# Varying an antibody Fv against a DUF3866 family protein

A tryptophan on one of the target's strands is the bulkiest residue of this site, which also takes in neighbouring loops and a short helix. The target is a DUF3866 family protein from Promicromonosporaceae, possibly a single domain of it, and the binder is an antibody Fv. All structures and binding changes here are predictions, not measurements.

Target sequence: MITWRTATVVSHAKAWTGAQELNVKLHTPLPGRPDDPHATVRALAYTQLVGTPHPGDHVLLNVSALARGLGTGGYALVVGLGQDSVAGP

Starting design: VH: QVQLVESGPEMRKPGESLKISCKTSGYTFPDYLIAWVRQLPGKGLQWMGIILPEVNLKRYHPSVQGHVTMSTDSSLTTAYLQWSSLKASDTGIYYCARNEFDFESNTETISWGQGTLVTVSS VL: DIQLTQSPDSLAVSLGERATINCKSSQSLLDKYSGRNELAWYQHKSGQPPKLLFFWVSNRVSGVSDRFSGSGSGTDFTLTIDNLQAEDVALYYCQHYKGKVGNFGQGTKLEIK

This is the structural model for those sequences.
Amino acid sequence: MITWRTATVVSHAKAWTGAQELNVKLHTPLPGRPDDPHATVRALAYTQLVGTPHPGDHVLLNVSALARGLGTGGYALVVGLGQDSVAGP
Amino acid sequence: QVQLVESGPEMRKPGESLKISCKTSGYTFPDYLIAWVRQLPGKGLQWMGIILPEVNLKRYHPSVQGHVTMSTDSSLTTAYLQWSSLKASDTGIYYCARNEFDFESNTETISWGQGTLVTVSS
Amino acid sequence: DIQLTQSPDSLAVSLGERATINCKSSQSLLDKYSGRNELAWYQHKSGQPPKLLFFWVSNRVSGVSDRFSGSGSGTDFTLTIDNLQAEDVALYYCQHYKGKVGNFGQGTKLEIK
């Protein structure tokens, strides 16, 4: 089952070929974490699929691995950008 | 240890179908892209596209859009490349690849499959 | 989409000398937000998968000899191999990853003179 969340990009972190790590602020808490309603988590954007999100952009995330607590290997994965953050194509 | 093991060489005639595979191990399959890159005779390397497993988010190079299909099976940790109707110009070596950033060594690495030779001739 | 043109198509260089391979893009590869140019270099030897040498123009991949260097910005990029060795005989490709596709250059064949 895929768990979806929306978030706002806070900053860029590390990157590599075709990938940008982001710090994002969730709009809704992760499952089981209601005490942190605006958690900042690590996210990963594969830029050839979704473009490069920038600080202030809204993103749609797959948080399934992160929500299950799979340790340091789990990212929230960017699967889409909001209307006002996507420039094309 | 990350490994990508591709299916064996294939011989086909134009118009035939084909599905080749890239079996992965040693990492969390849904978290990473699989890229397909081919080497065409006389034309060098061509990036064919990328797929993000599980969510089935993918991007094809325009030159292969509508001609090939990329897919994955997460239960088998396997990526696939498939043609419904091969052309002679599809002859080449097909590589699957997975990129990662190693935070301990602060460097990028690519794990490659060994390549699948596809020969399409009458 | 962005096209890459390498020059020369082939070159022969004496052992111990310097080889220089150029890559020109049809559009700037600079990402204005990160300040980084989205260009990589690959080495490809027959019978082996391609090998990544550099990403972001000049970031050397672990295990790549310091005889190799990458430079350039915008639309003009260079791979330099100093003190050429026999094991450097290969095809060399630049690749961009700006935007939605990742085109390779046409390749440059490097031989020992």

Numbering runs sequentially along each chain, not by an antibody scheme. Each variant is built on and compared with the reference, the best design so far.

## Variant 1

Changing heavy-chain isoleucine 50 to phenylalanine makes the modelled interaction weaker. In the reference, this CDR-H2 residue rests against Gln48 and Leu49 of the target helix. The variant cannot be placed with confidence, so its contacts are unknown, but a rigid ring may be too large here. Isoleucine stays.

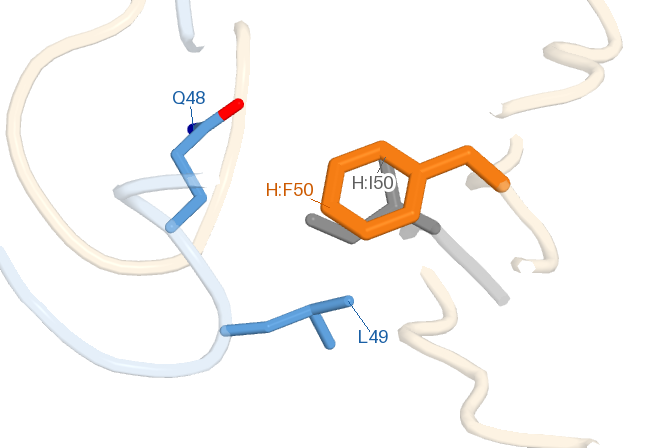
Heavy-chain isoleucine 50 to phenylalanine beside target Gln48 and Leu49, with the old side chain gray, the new one orange and target residues blue. In every panel, a dashed line is a polar contact in that particular model; a bond that most other predictions lack is treated as absent in the text.

## Variant 2

With heavy-chain aspartate 31 changed to histidine and tyrosine 32 to phenylalanine, computed binding goes up. In CDR-H1, His31 keeps the backbone hydrogen bond to target Tyr46 and adds packing against target Gly71 and Thr72. Phe32 only grazes Tyr46, as the tyrosine did. The histidine ring plausibly covers more surface, though neither change is tested alone. Both enter the reference.

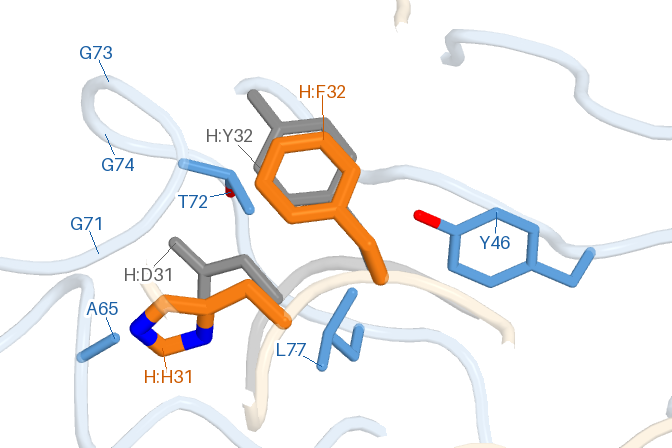
Heavy-chain aspartate 31 to histidine and tyrosine 32 to phenylalanine, with target Tyr46, Gly71, Thr72 and nearby residues.

## Variant 3

Heavy-chain leucine 33 to valine, combined with light-chain tyrosine 33 to threonine and arginine 36 to leucine, underperforms in silico. The shorter valine retains target Tyr46, adding a backbone hydrogen bond, but no longer reaches Leu49. The threonine still touches target His54 and now hydrogen-bonds to it, while the new leucine loses the arginine's faint contact with Ala15. Lost packing may outweigh the new bonds, but no single change can be blamed. None is kept.

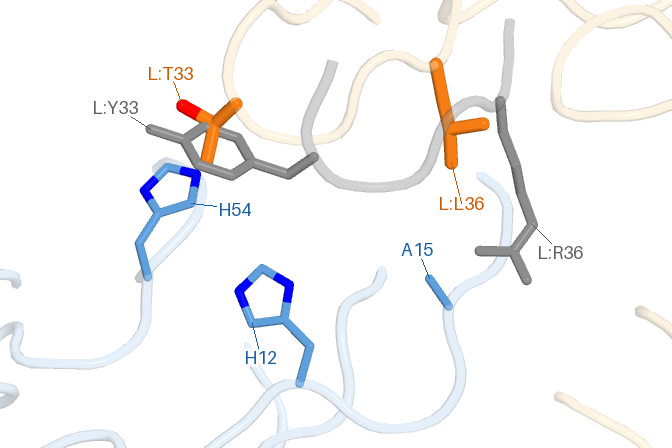
Light-chain tyrosine 33 to threonine and arginine 36 to leucine, with target His12, Ala15 and His54.

## Variant 4

Light-chain phenylalanine 55 to asparagine is predicted to be harmless, though no help. The framework ring lies against target Thr17, whereas asparagine merely brushes Trp16 and Thr17. That packing seems dispensable, or is offset by shifts in heavy-chain contacts. The reference is unchanged.

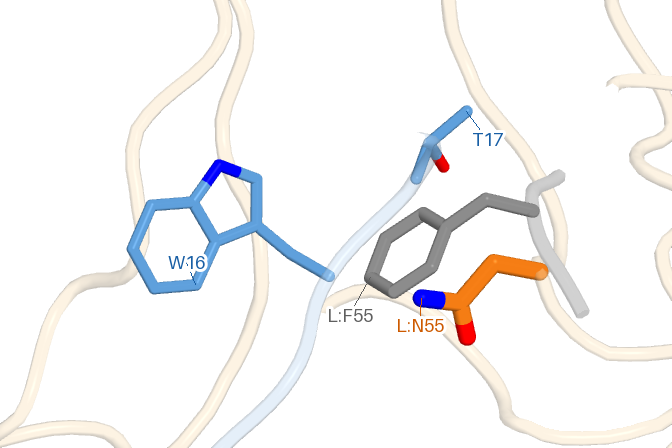
Light-chain phenylalanine 55 to asparagine, near target Trp16 and Thr17.

## Variant 5

Changing light-chain tyrosine 97 to phenylalanine leaves computed binding about level. Either ring in CDR-L3 packs against target Thr17, suggesting that the hydroxyl adds little in this background. Tyrosine remains.

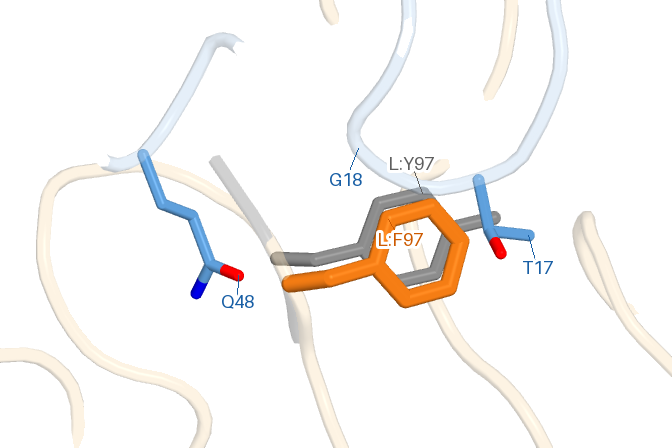
Light-chain tyrosine 97 to phenylalanine, with target Thr17, Gly18 and Gln48.

## Variant 6

Light-chain tyrosine 97 to arginine scores far below the reference. No reliable model of the complex emerges. Since phenylalanine is tolerated in the same background, a flexible, charged side chain is probably a poor substitute for a ring against target Thr17. The change is dropped.

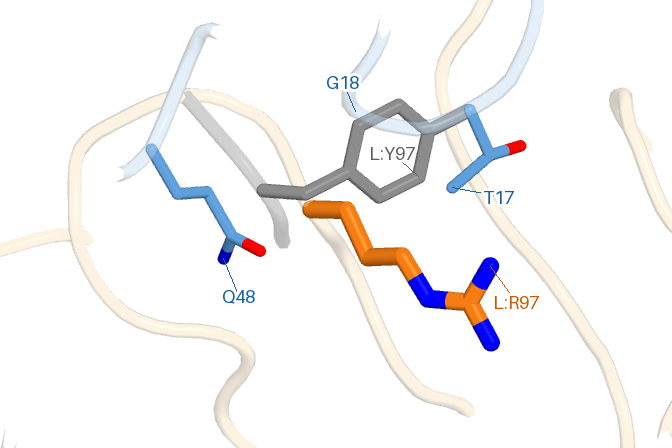
Light-chain tyrosine 97 to arginine, with target Thr17, Gly18 and Gln48.

## Variant 7

When the heavy chain takes leucine 57 to lysine, arginine 59 to phenylalanine and phenylalanine 103 to valine, the modelled interaction gets much weaker. The variant's placement is uncertain, so only the old contacts can guide us. Leu57 covers target Leu49 and Val79, Arg59 hydrogen-bonds to the backbone of target Gln48 and Leu49, and Phe103 lies against target Trp16, Leu44 and Tyr75.

The changes put a charge at a hydrophobic patch, remove a hydrogen-bond donor and shrink an aromatic contact. Any could be costly, and all are discarded.

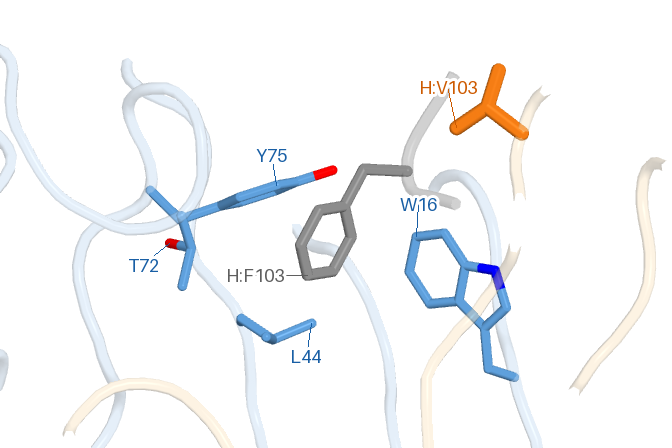
Heavy-chain phenylalanine 103 to valine, laid onto the earlier design's pose, with target Trp16, Leu44, Thr72 and Tyr75.

## Variant 8

Heavy-chain leucine 57 to methionine outperforms the reference in silico. Both side chains touch target Leu49 and Val79, so the contacts do not explain the gain. Unbranched, flexible methionine may fit this hydrophobic surface more closely. It is carried forward.

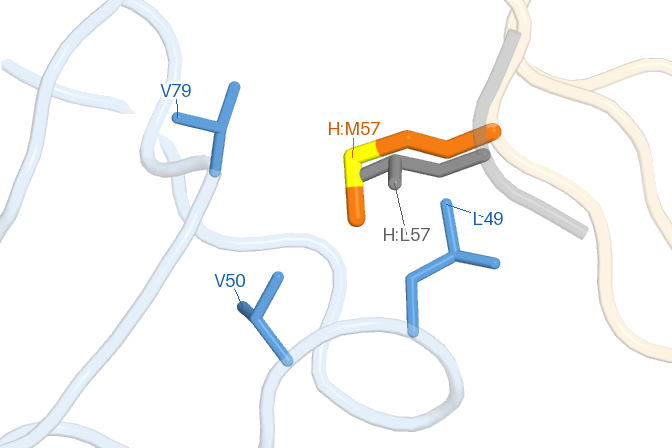
Heavy-chain leucine 57 to methionine, beside target Leu49, Val50 and Val79.

## Variant 9

Heavy-chain asparagine 106 to glycine with light-chain valine 57 to alanine scores about even with the reference. The CDR-H3 asparagine only skims target Lys14, Ala15 and Trp16, and glycine makes no lasting contact. The light-chain position stays off the target in both forms. Little appears to be at stake, and neither change is adopted.

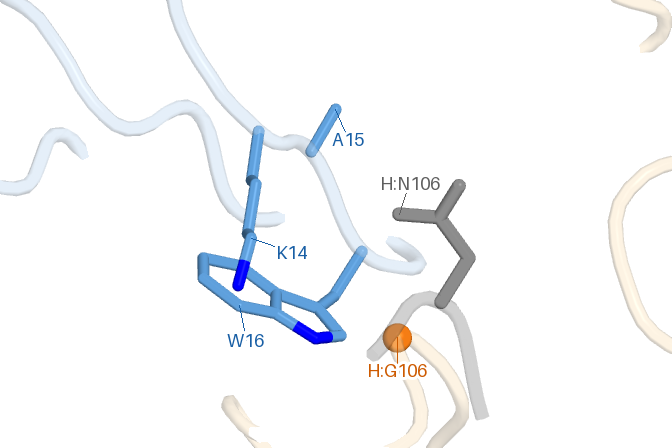
Heavy-chain asparagine 106 to glycine, near target Lys14, Ala15 and Trp16.

## Variant 10

Computed binding holds steady with heavy-chain serine 105 to alanine and asparagine 106 to aspartate. Position 105 has no stable target contact before or after. Asp106 might be expected to pair with target Lys14, but it only grazes that residue, with no salt bridge. The reference stands.

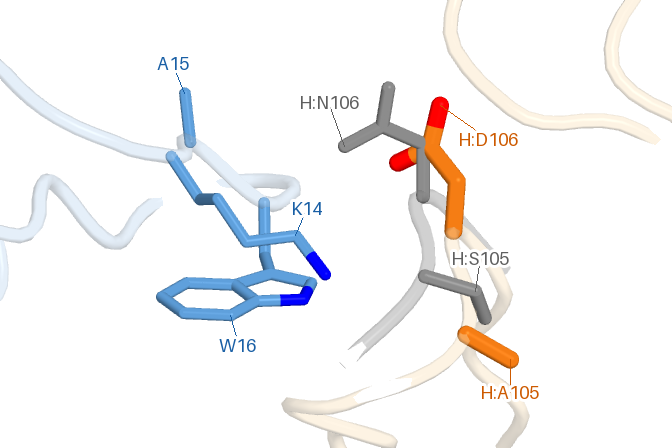
Heavy-chain serine 105 to alanine and asparagine 106 to aspartate, with target Lys14, Ala15 and Trp16.

## Variant 11

Light-chain tyrosine 97 to phenylalanine, now alongside heavy-chain Met57, is predicted to be harmful. The ring still meets target Thr17. However, heavy-chain Asn99 loses its hydrogen bond to Thr17, and heavy-chain Phe101 leaves target Ala19 and Tyr46. The hydroxyl may help organize CDR-H3, but the neutral result in variant 5 makes that tentative. Tyrosine is retained.

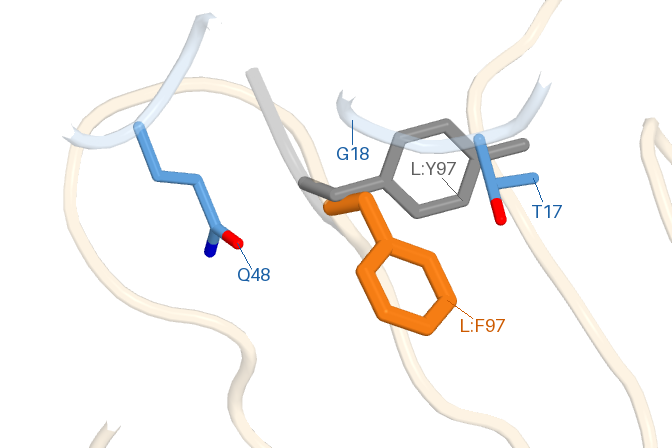
Light-chain tyrosine 97 to phenylalanine, with target Thr17, Gly18 and Gln48.

## Variant 12

Changing heavy-chain phenylalanine 29 to serine, asparagine 99 to lysine and asparagine 106 to glycine makes the modelled interaction stronger. Position 29 remains off the target. Where Asn99 hydrogen-bonds to target Thr17, the longer Lys99 engages both its side chain and its backbone. Gly106 forms a backbone hydrogen bond to target Trp16, while heavy-chain His31 loses its bond to Tyr46.

Glycine brings no gain in variant 9, so any benefit from it probably depends on its companions. The credit cannot be divided, and all three changes join the reference.

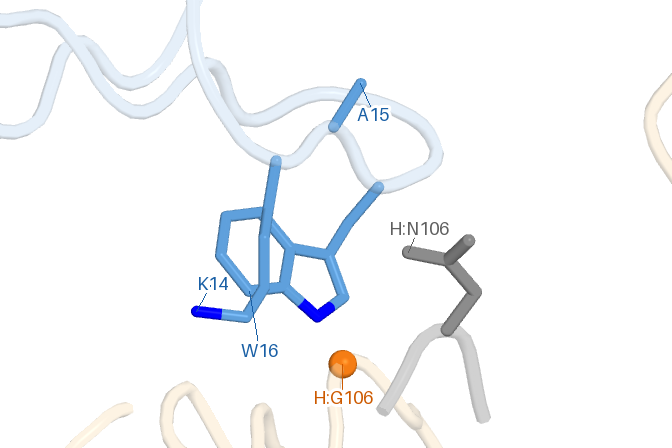
Heavy-chain asparagine 106 to glycine, with target Lys14, Ala15 and Trp16.

## Variant 13

Heavy-chain leucine 52 to glycine with light-chain serine 34 to glutamine scores above the reference. Glycine gives up the leucine's packing on target Tyr46, Leu49 and Leu77, leaving a faint touch on Leu49. Its neighbours appear to use the room: heavy-chain Glu54 now hydrogen-bonds to Tyr46 and touches Leu77, and heavy-chain Val55 settles against Tyr46.

In CDR-L1, glutamine reaches where serine does not, contacting target Ala15 and hydrogen-bonding to Gln20. Either change could account for the gain, and both are kept.

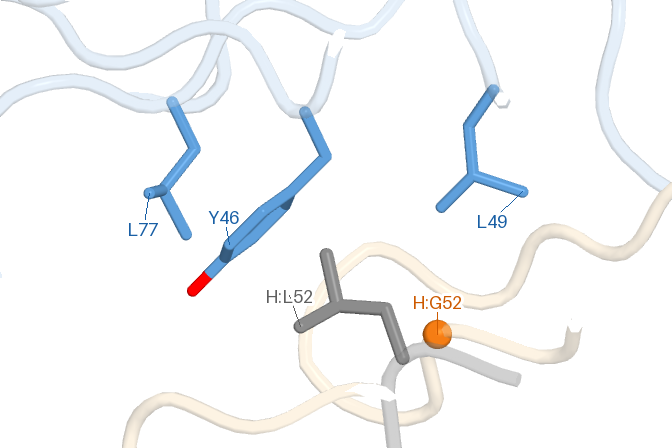
Heavy-chain leucine 52 to glycine, with target Tyr46, Leu49 and Leu77.

## Variant 14

With heavy-chain valine 55 changed to tyrosine, computed binding drops sharply. Valine nestles among target Tyr46, Leu77 and Val79, but tyrosine finds no steady contact. Heavy-chain Glu54 also loses its hydrogen bond to Tyr46, and heavy-chain Phe103 its packing there. The ring is probably too big for this niche and displaces the loop. Valine stays.

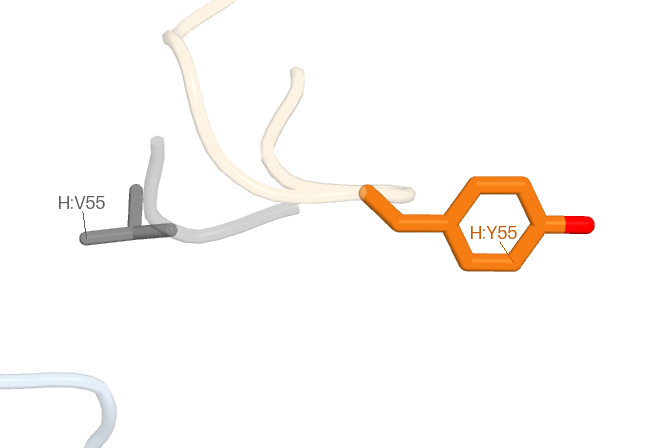
Heavy-chain valine 55 to tyrosine, with the old binder laid onto the new pose and no target residue close enough to draw.

## Variant 15

Heavy-chain valine 55 to tyrosine, joined by light-chain tyrosine 97 to phenylalanine and valine 101 to threonine, underperforms in silico. Heavy-chain Tyr55 again sits off the target, and the same Tyr46 contacts disappear. Light-chain Phe97 still meets target Thr17, while Thr101 makes a backbone hydrogen bond to target Gln48, which valine only brushes. That bond may soften the loss relative to variant 14, though it is not isolated. None of the changes is kept.

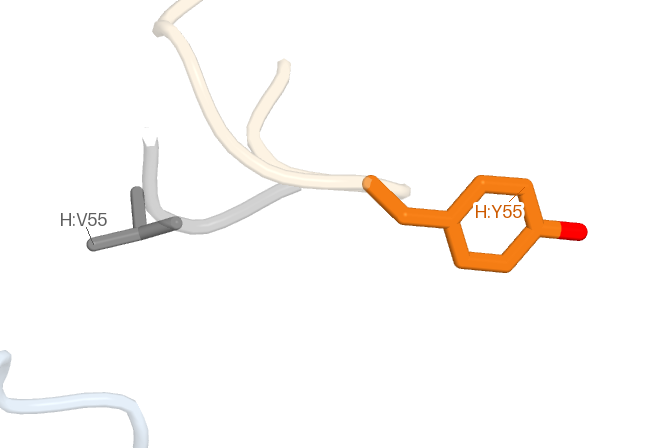
Heavy-chain valine 55 to tyrosine, with the old binder laid onto the new pose and no target residue within drawing range.

## The final design

Variant 13 is the best overall, with a confidently modelled interface and predicted binding far above the starting design's. It carries heavy-chain Ser29, His31, Phe32, Gly52, Met57, Lys99 and Gly106, plus light-chain Gln34.

Final sequence: VH: QVQLVESGPEMRKPGESLKISCKTSGYTSPHFLIAWVRQLPGKGLQWMGIIGPEVNMKRYHPSVQGHVTMSTDSSLTTAYLQWSSLKASDTGIYYCARKEFDFESGTETISWGQGTLVTVSS VL: DIQLTQSPDSLAVSLGERATINCKSSQSLLDKYQGRNELAWYQHKSGQPPKLLFFWVSNRVSGVSDRFSGSGSGTDFTLTIDNLQAEDVALYYCQHYKGKVGNFGQGTKLEIK

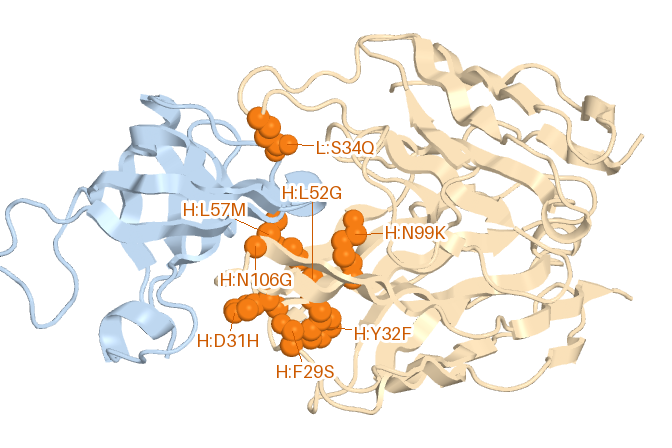
The final complex, with the target pale blue, the binder pale orange and side chains that differ from the start as orange spheres.

## What this target wants

Against target Tyr46, Leu77, Val79 and the helix, the predictions favor aliphatic side chains in CDR-H2: isoleucine at 50, compact valine at 55 and methionine at 57. Heavy-chain Glu54 and Arg59 add hydrogen bonds to Tyr46 and the helix backbone.

Around target Trp16, the favored model uses the rings of heavy-chain Phe101 and Phe103, backbone hydrogen bonds from CDR-H3, and a salt bridge from heavy-chain Glu104 to target Arg42. Target Thr17 takes hydrogen bonds from heavy-chain Lys99 and Glu108 and packing from light-chain Tyr97, while light-chain Gln34 reaches target Gln20. Many of these roles rest on modelled contacts or grouped changes only.

The predictions argue against large rings at heavy-chain 50 or 55, against arginine and, less consistently, phenylalanine at light-chain 97, and against replacing heavy-chain 57, 59 and 103 together with lysine, phenylalanine and valine.